# Editing a nanobody against a DUF1825 domain-containing protein

The target was a Eurybiavirus DUF1825 domain-containing protein, possibly a single domain of it: MKFFQSEVVQQELHQMQELYMDINKMGLMLSLDQKKEQLQKMMRLIEIQQTMYMRVSLSEDPEAKKLVDQVKNAAAMLGMPKEEIGPQFYDKLKENVRKMMKELPE

The starting binder was a nanobody: QVQLQESGGGLVQPGGSLRLSCAASGFTLSSKAMRWYRQAPGEEREFVAFILWSIGLTNYADSVKGRFTISRDNGKNTLYLQMNSLKPEDTAVYFCVAVDPSGDESWGQGTQVTVSS

Predicted complex (target, then binder):
């Protein structure tokens, strides 16, 4: 399990980049269904990043320290402020996405 | 060329409100991460709020949550910060920031907010 952490983190970074690109391609004039789809992709992106951050941050593996900065840099490239990233940051973002989902008309 | 111009700062009494504006040129606001930062005299720059992506995912520093609202008007390509229930601790120069995909930040020149009796 520990020896997979570097490869798993790199795979998750790739998945995050794909989700980010998908969100950016959707444009500005979104139908209601497209808004729901974008919010769902945002939730998945945040969840993957949270899992990746926690796995790396809580690992006792010395290699994990080298990966923490990569995870934080990936968040920063998505526009999230690096200095705000921490254990509770992703829970706050997920709650904000849930609020936005609730506010959409049915 | 990315350019950001803040306005709307001023002197206000505690409990008052201000609305800051950041006019952007050279890019479309809604396709980028946009942030507000502030810096009090002698202090490090402090994160205030961000708005991300076309749908507008927002987040706030704990010190301003519930009092400040980040928003944008895509038709005017302008970012806003509505500041309510202002406190002396909110006194600072407020900066609008745009973040490109490489992580590079483009900063405005700032607008002064002073909260005092």

The site was mostly helical, with a hydrophobic surface including target M42, L93 and V97, and a loop at G79 to P81 followed by the acidic E83 and E84. The binder approached mainly through CDR2, assisted by CDR1 and the framework.

Numbering is sequential along each chain rather than by antibody convention, and all edits are to the binder. Structures and outcomes alike were computed, so they may not reflect real binding.

## Round 1: S30N and L57M

S30 in CDR1 grazed target L28, while L57 in CDR2 packed against target N96 and V97. The predicted outcome for target engagement was a loss, and the variant could not be placed confidently. Flexible methionine may have fitted less snugly than leucine, though either edit could have been responsible.

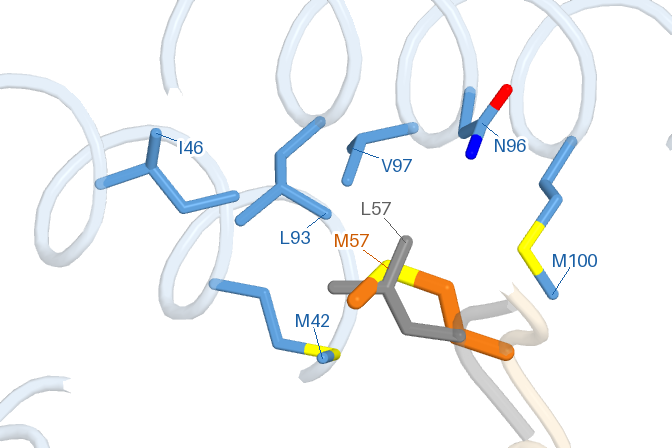
L57M near target N96 and V97, with the old side chain gray, the new one orange and target residues blue. These views use one predicted model apiece and draw its polar contacts as dashes; the text follows the consensus of the predictions, so the two can differ.

## Round 2: I55Q

I55 in CDR2 lay against target K35, Q38, L39, M42 and M100, with a backbone hydrogen bond to Q38. The variant showed a predicted affinity loss and no reliable pose. A polar amide probably suited this largely greasy patch poorly.

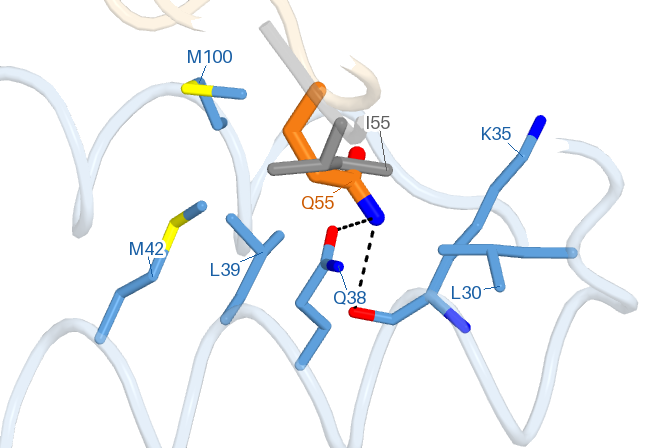
I55Q beside target Q38, L39 and M42.

## Round 3: A33V and P101N

A33 in CDR1 rested on target G79, and P101 in CDR3 brushed target M77. Compared with the running best, the expected binding outcome was a loss. Placement became uncertain. Valine may have crowded the target loop, but its effect was not separated from the asparagine's.

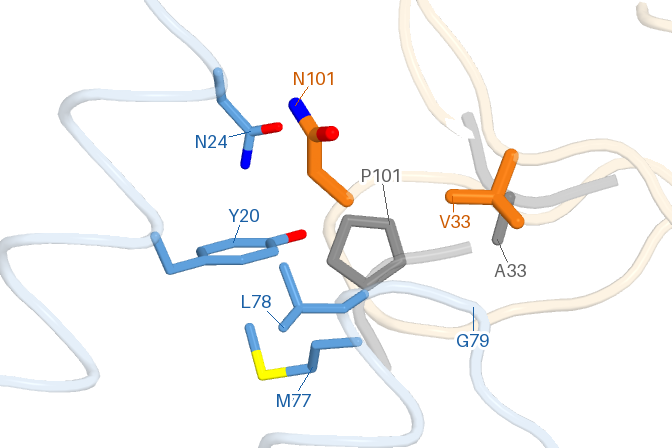
A33V and P101N near target M77 and G79.

## Round 4: A33S and R35S

Next to A33 on target G79, the binder's CDR1 residue R35 hydrogen-bonded to the G79 backbone and packed against target P81. The predicted effect on engagement was a loss, with no dependable pose. Serine at 35 was probably too short to replace arginine, although A33S may also have contributed.

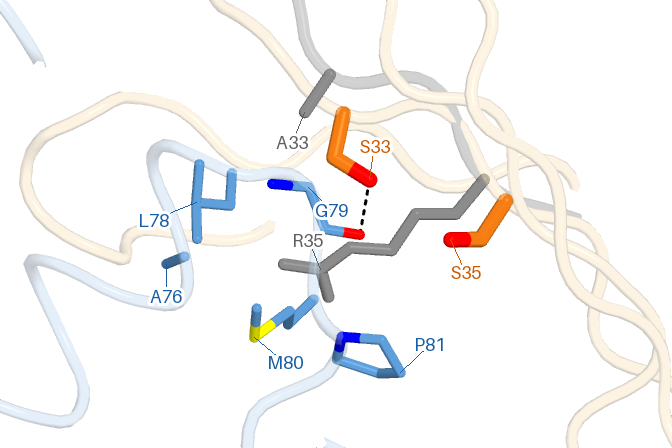
A33S and R35S beside target G79 and P81.

## Round 5: F50V and P101L

F50 in CDR2 packed against target P81, F89 and L93, whereas P101 only skimmed target M77. This pair gave a loss in predicted affinity, and the complex was not confidently modelled. Valine may have covered too little of the ring's patch, with P101L's share unknown.

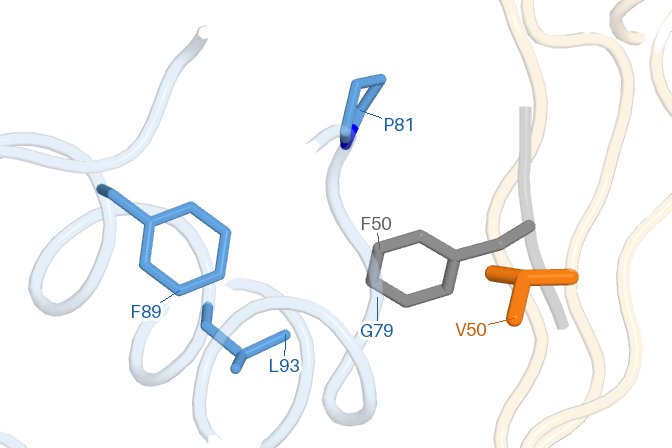
F50V facing target P81, F89 and L93.

## Round 6: R35Y and W53F

R35 held the target loop at G79 and P81, and W53 in CDR2 lay against target Y20, I23 and M42. Against the running best, computed binding was weaker. No clear pose emerged. Tyrosine lacks arginine's flexible reach and phenylalanine is smaller than tryptophan, so either could have loosened the fit.

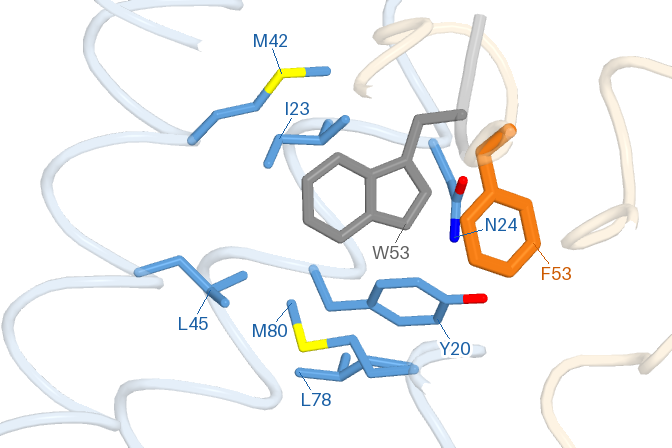
W53F, overlaid on the earlier design's pose, near target Y20, I23 and M42.

## Round 7: S31T and P101G

S31 in CDR1 lightly touched target N24, as P101 did target M77. The predicted outcome for engagement was an improvement, and both edits entered the running best.

T31 made no consistent target contact, and G101 still just reached M77. Backbone hydrogen bonds from binder I55 to target Q38 and from binder Y60 to target K92 disappeared. The contacts did not explain the gain, though removing proline may have relaxed CDR3.

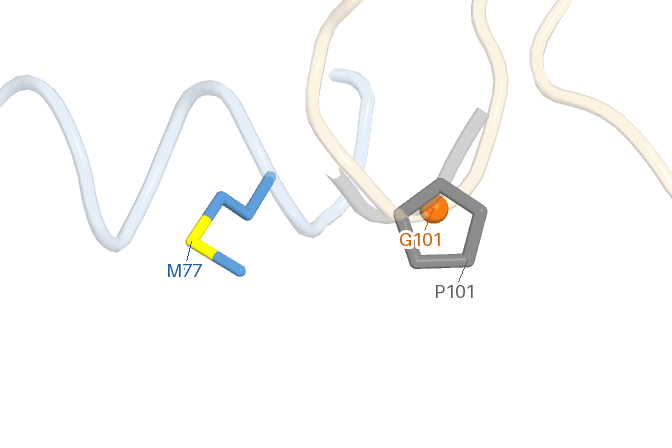
P101G beside target M77.

## Round 8: F50A

F50 bridged target P81, F89 and L93. The variant suffered a large predicted affinity loss and could not be positioned reliably. This single edit showed that the side chain mattered, probably because a methyl group left the hydrophobic patch unfilled.

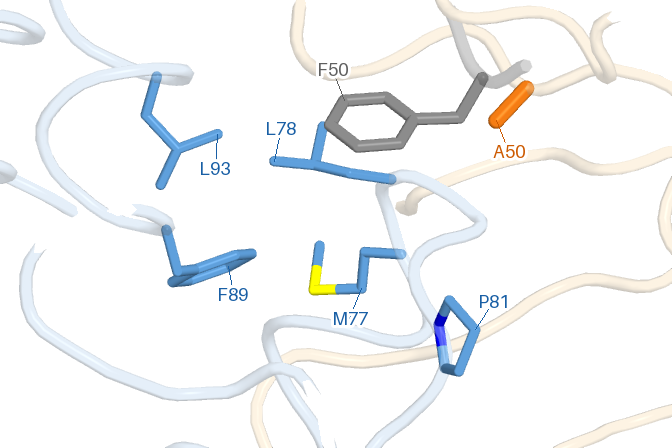
F50A opposite target P81, F89 and L93.

## Round 9: R35V and L57N

R35 now hydrogen-bonded to the backbone of target G79 and M80 and leaned on P81, while L57 contacted target N96, V97 and M100. Relative to the running best, the expected binding outcome was a large loss, without a trustworthy pose. Valine cannot make side-chain hydrogen bonds, and asparagine put polarity on a greasy surface. Either could have been costly.

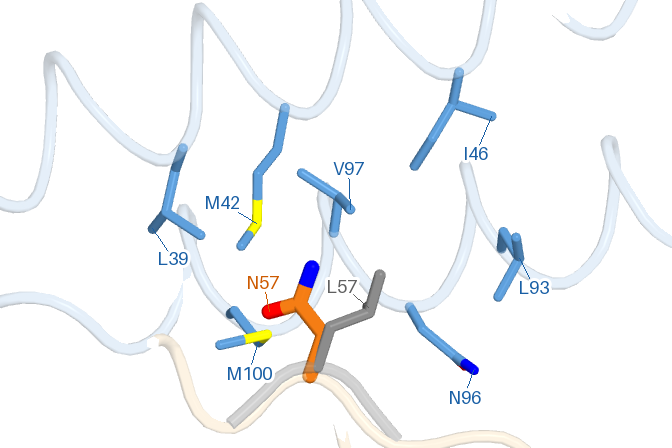
L57N, overlaid on the earlier design's pose, near target N96, V97 and M100.

## Round 10: N59H and G101A

N59 in CDR2 packed against target L93 and hydrogen-bonded to target N96, while G101 grazed target M77. Predicted engagement improved, and both edits were carried forward.

H59 hydrogen-bonded to target E84 and packed against F89, K92 and L93. Binder L57 also gained target M42 and L93, while A101 remained marginal. Histidine, which offers both a flat ring and polar nitrogens, was the likelier contributor, but it was not tested alone.

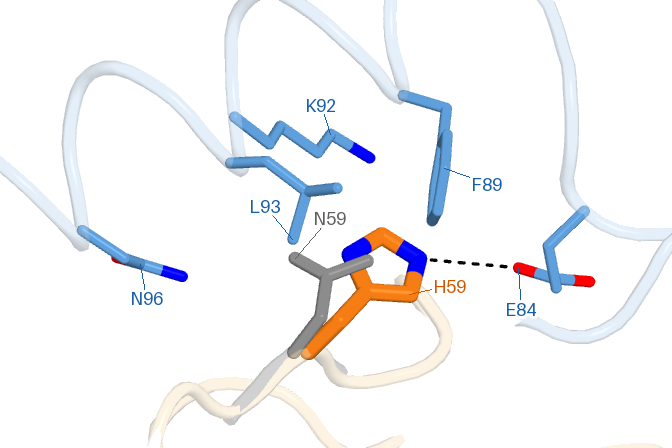
N59H among target E84, F89, K92 and L93.

## Round 11: R35L and G103D

R35 bonded to the target's G79 backbone and lay on P81, and G103 in CDR3 brushed target A76. The pair produced a large drop in predicted affinity, leaving the pose unresolved. Leucine could not keep arginine's hydrogen bond, but replacing glycine with aspartate might also have disturbed CDR3.

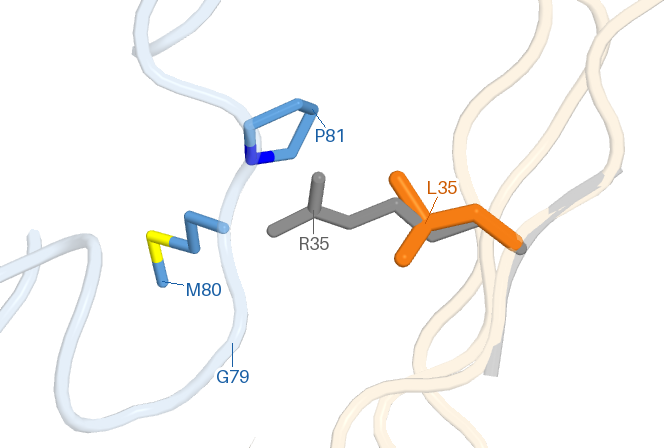
R35L, overlaid on the earlier design's pose, beside target G79, M80 and P81.

## Round 12: A33T and G56L

A33 sat against target G79, and G56 in CDR2 skimmed target M100. Set against the running best, computed binding was much weaker, and placement was uncertain. Both edits added bulk, which may have crowded the interface or strained the CDR2 turn.

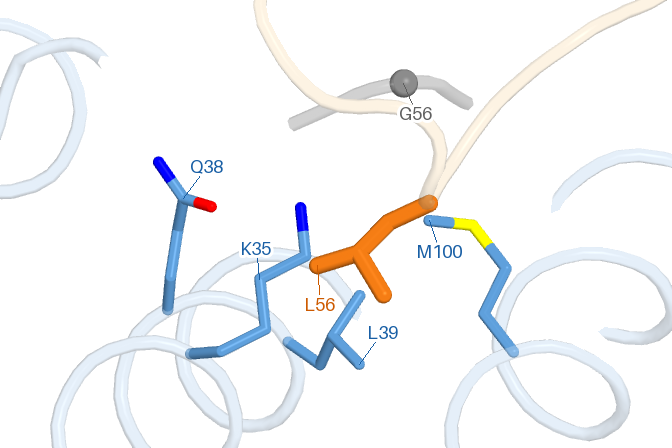
G56L, overlaid on the earlier design's pose, near target L39 and M100.

## Round 13: T31S and H59N

These edits restored two starting residues. T31 had no lasting target contact, whereas H59 bonded to target E84 and packed against F89, K92 and L93. The predicted outcome for engagement was a large loss.

S31 made no stable contact either, and N59 retained only L93. Binder L57 lost target M42, although W53 gained target N24. This pointed toward histidine's value without excluding an indirect role for T31.

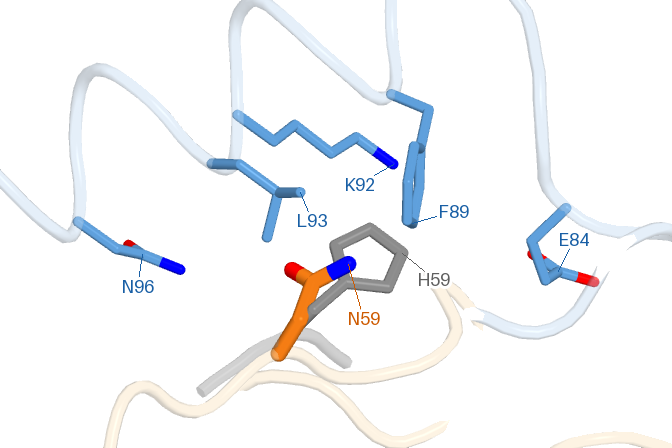
H59N near target E84, F89 and L93.

## Round 14: L57I

L57 touched target M42, L93, N96, V97 and M100. The variant showed a predicted affinity loss.

I57 kept M42, V97 and M100 but lost L93 and N96. New contacts elsewhere did not compensate: binder L29 met target L28, and binder K32 and the A101 backbone hydrogen-bonded to target N24 and Y20, respectively. Since the two side chains are isomers, shape probably mattered, with isoleucine branching too near the backbone.

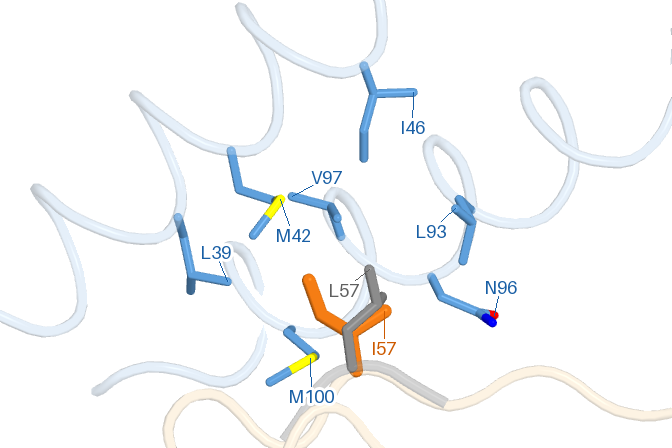
L57I among target M42, L93, N96 and V97.

## Round 15: S54Q and L57F

S54 in CDR2 lightly touched target G27, L28, K35 and Q38, while L57 occupied the patch around target M42 and V97. Compared with the running best, the expected binding outcome was a large loss. No convincing pose was found, perhaps because one or both larger side chains lacked room.

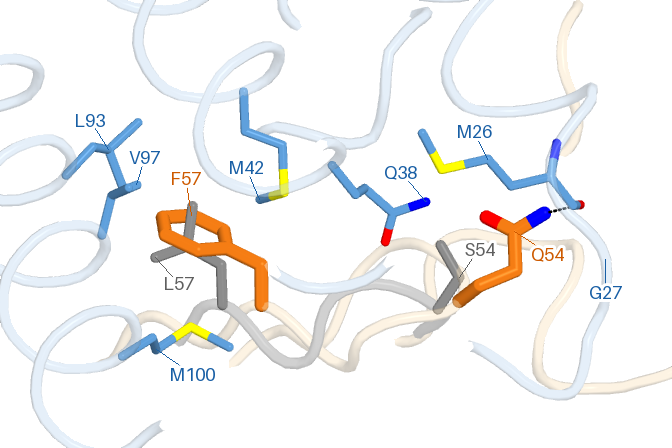
S54Q and L57F near target G27, Q38, M42 and V97.

## Round 16: I55L

I55 packed against target Q38, L39 and M42, with a backbone hydrogen bond to target K35. The predicted effect on engagement was an improvement, and L55 joined the running best.

Leucine kept the packing without that bond. Binder W53 gained target I23, L45 and I46, while L57 lost target M100. Unlike glutamine, leucine preserved the hydrophobic character, and its shape may have let the neighbouring tryptophan settle deeper.

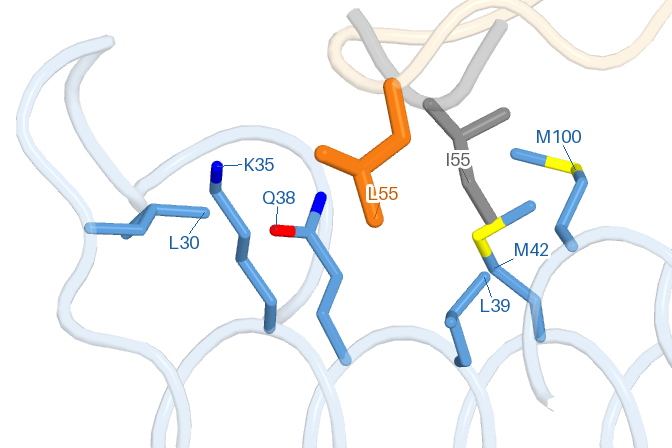
I55L against target Q38, L39 and M42.

## Round 17: F50D and T58N

F50 covered target P81, F89 and L93, and T58 in CDR2 hydrogen-bonded through its backbone to target N96. Predicted affinity fell sharply, and the binder could not be placed with confidence. A small, charged residue on a hydrophobic patch was the likelier cause, since asparagine could in principle keep the backbone bond.

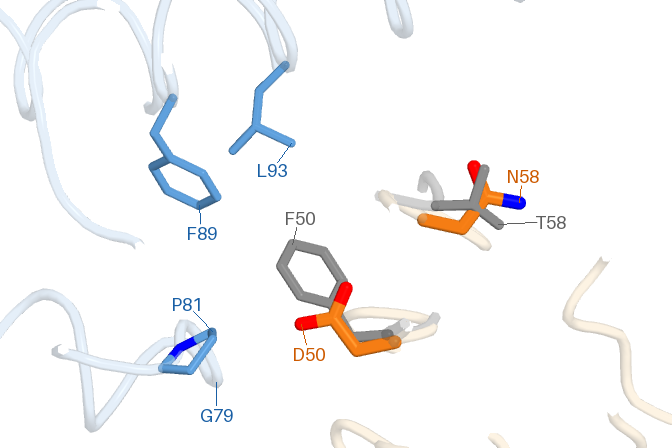
F50D and T58N, overlaid on the earlier design's pose, with target P81, F89 and L93.

## Round 18: L57F and S102L

L57 packed against target M42, L93, N96 and V97, and S102 in CDR3 grazed target M77. Relative to the running best, the computed binding outcome was a large loss.

F57 traded M42 for M100, while L102 stayed peripheral. Binder F50 exchanged target L93 for M80, and S54 gained a bond to the target's G27 backbone. W53 gained packing on target L78 but lost its bond to that backbone and its contact with I46. The bulky ring may have displaced CDR2, though S102L was not excluded.

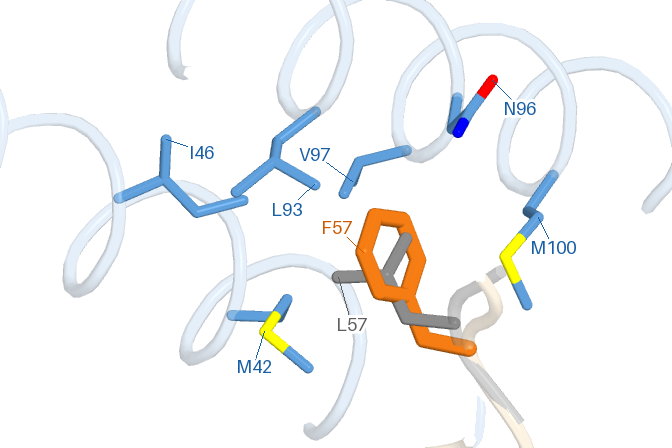
L57F among target M42, L93, V97 and M100.

## Round 19: L57I and H59N

L57 lay on target M42, L93, N96 and V97, while H59 bonded to target E84 and packed against F89 and L93. The predicted outcome for engagement was a large loss, with no reliable pose. Each edit had accompanied lost contacts before, and together they may have undermined this side of CDR2.

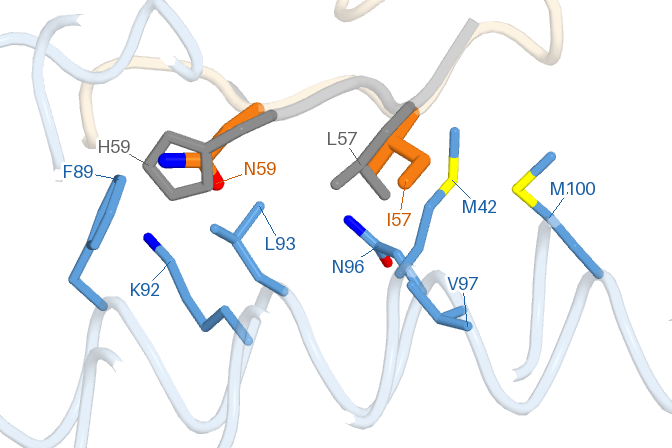
L57I and H59N near target M42, F89, L93 and V97.

## The best design and what the target wants

The round 16 design was best overall, carrying S31T, I55L, N59H and P101A: QVQLQESGGGLVQPGGSLRLSCAASGFTLSTKAMRWYRQAPGEEREFVAFILWSLGLTHYADSVKGRFTISRDNGKNTLYLQMNSLKPEDTAVYFCVAVDASGDESWGQGTQVTVSS

Its predicted binding was far better than the starting design's, although confidence in the interface was only moderate.

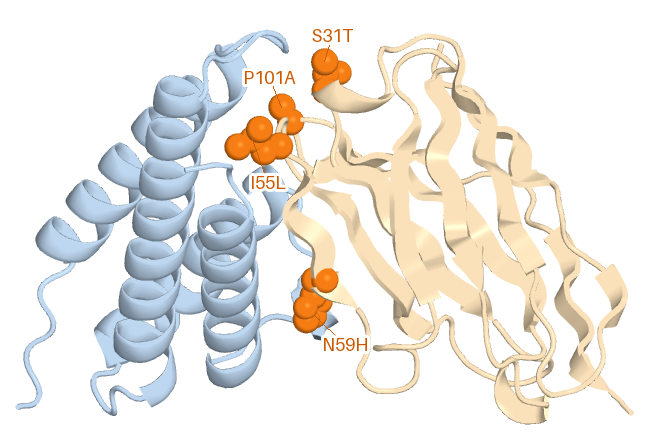
The final complex, with the target pale blue, the binder pale orange and side chains differing from the start as orange spheres.

The predictions favored a closely fitted, hydrophobic CDR2. Binder F50 supplied a ring for target P81, F89 and L93, and W53 a larger one for the surface around target I23, M42 and I46. Leucine was preferred over isoleucine both at 55, facing target L39 and M42, and at 57, facing target M42, L93 and V97.

Around this core, the predictions favored histidine at 59 to reach target E84, with arginine at 35 and a small alanine at 33 against the target's G79 loop, although these preferences came from paired edits. Binder Y37 and D62 made polar contacts with target E83 and K92 but were never varied. The benefit of T31 and A101, if any, remained unexplained.

The clearest things to avoid were stripping the ring from 50, making 55 polar and branching 57 near the backbone. Paired edits also argued against replacing R35 or adding bulk at 33, 54, 56 and 57.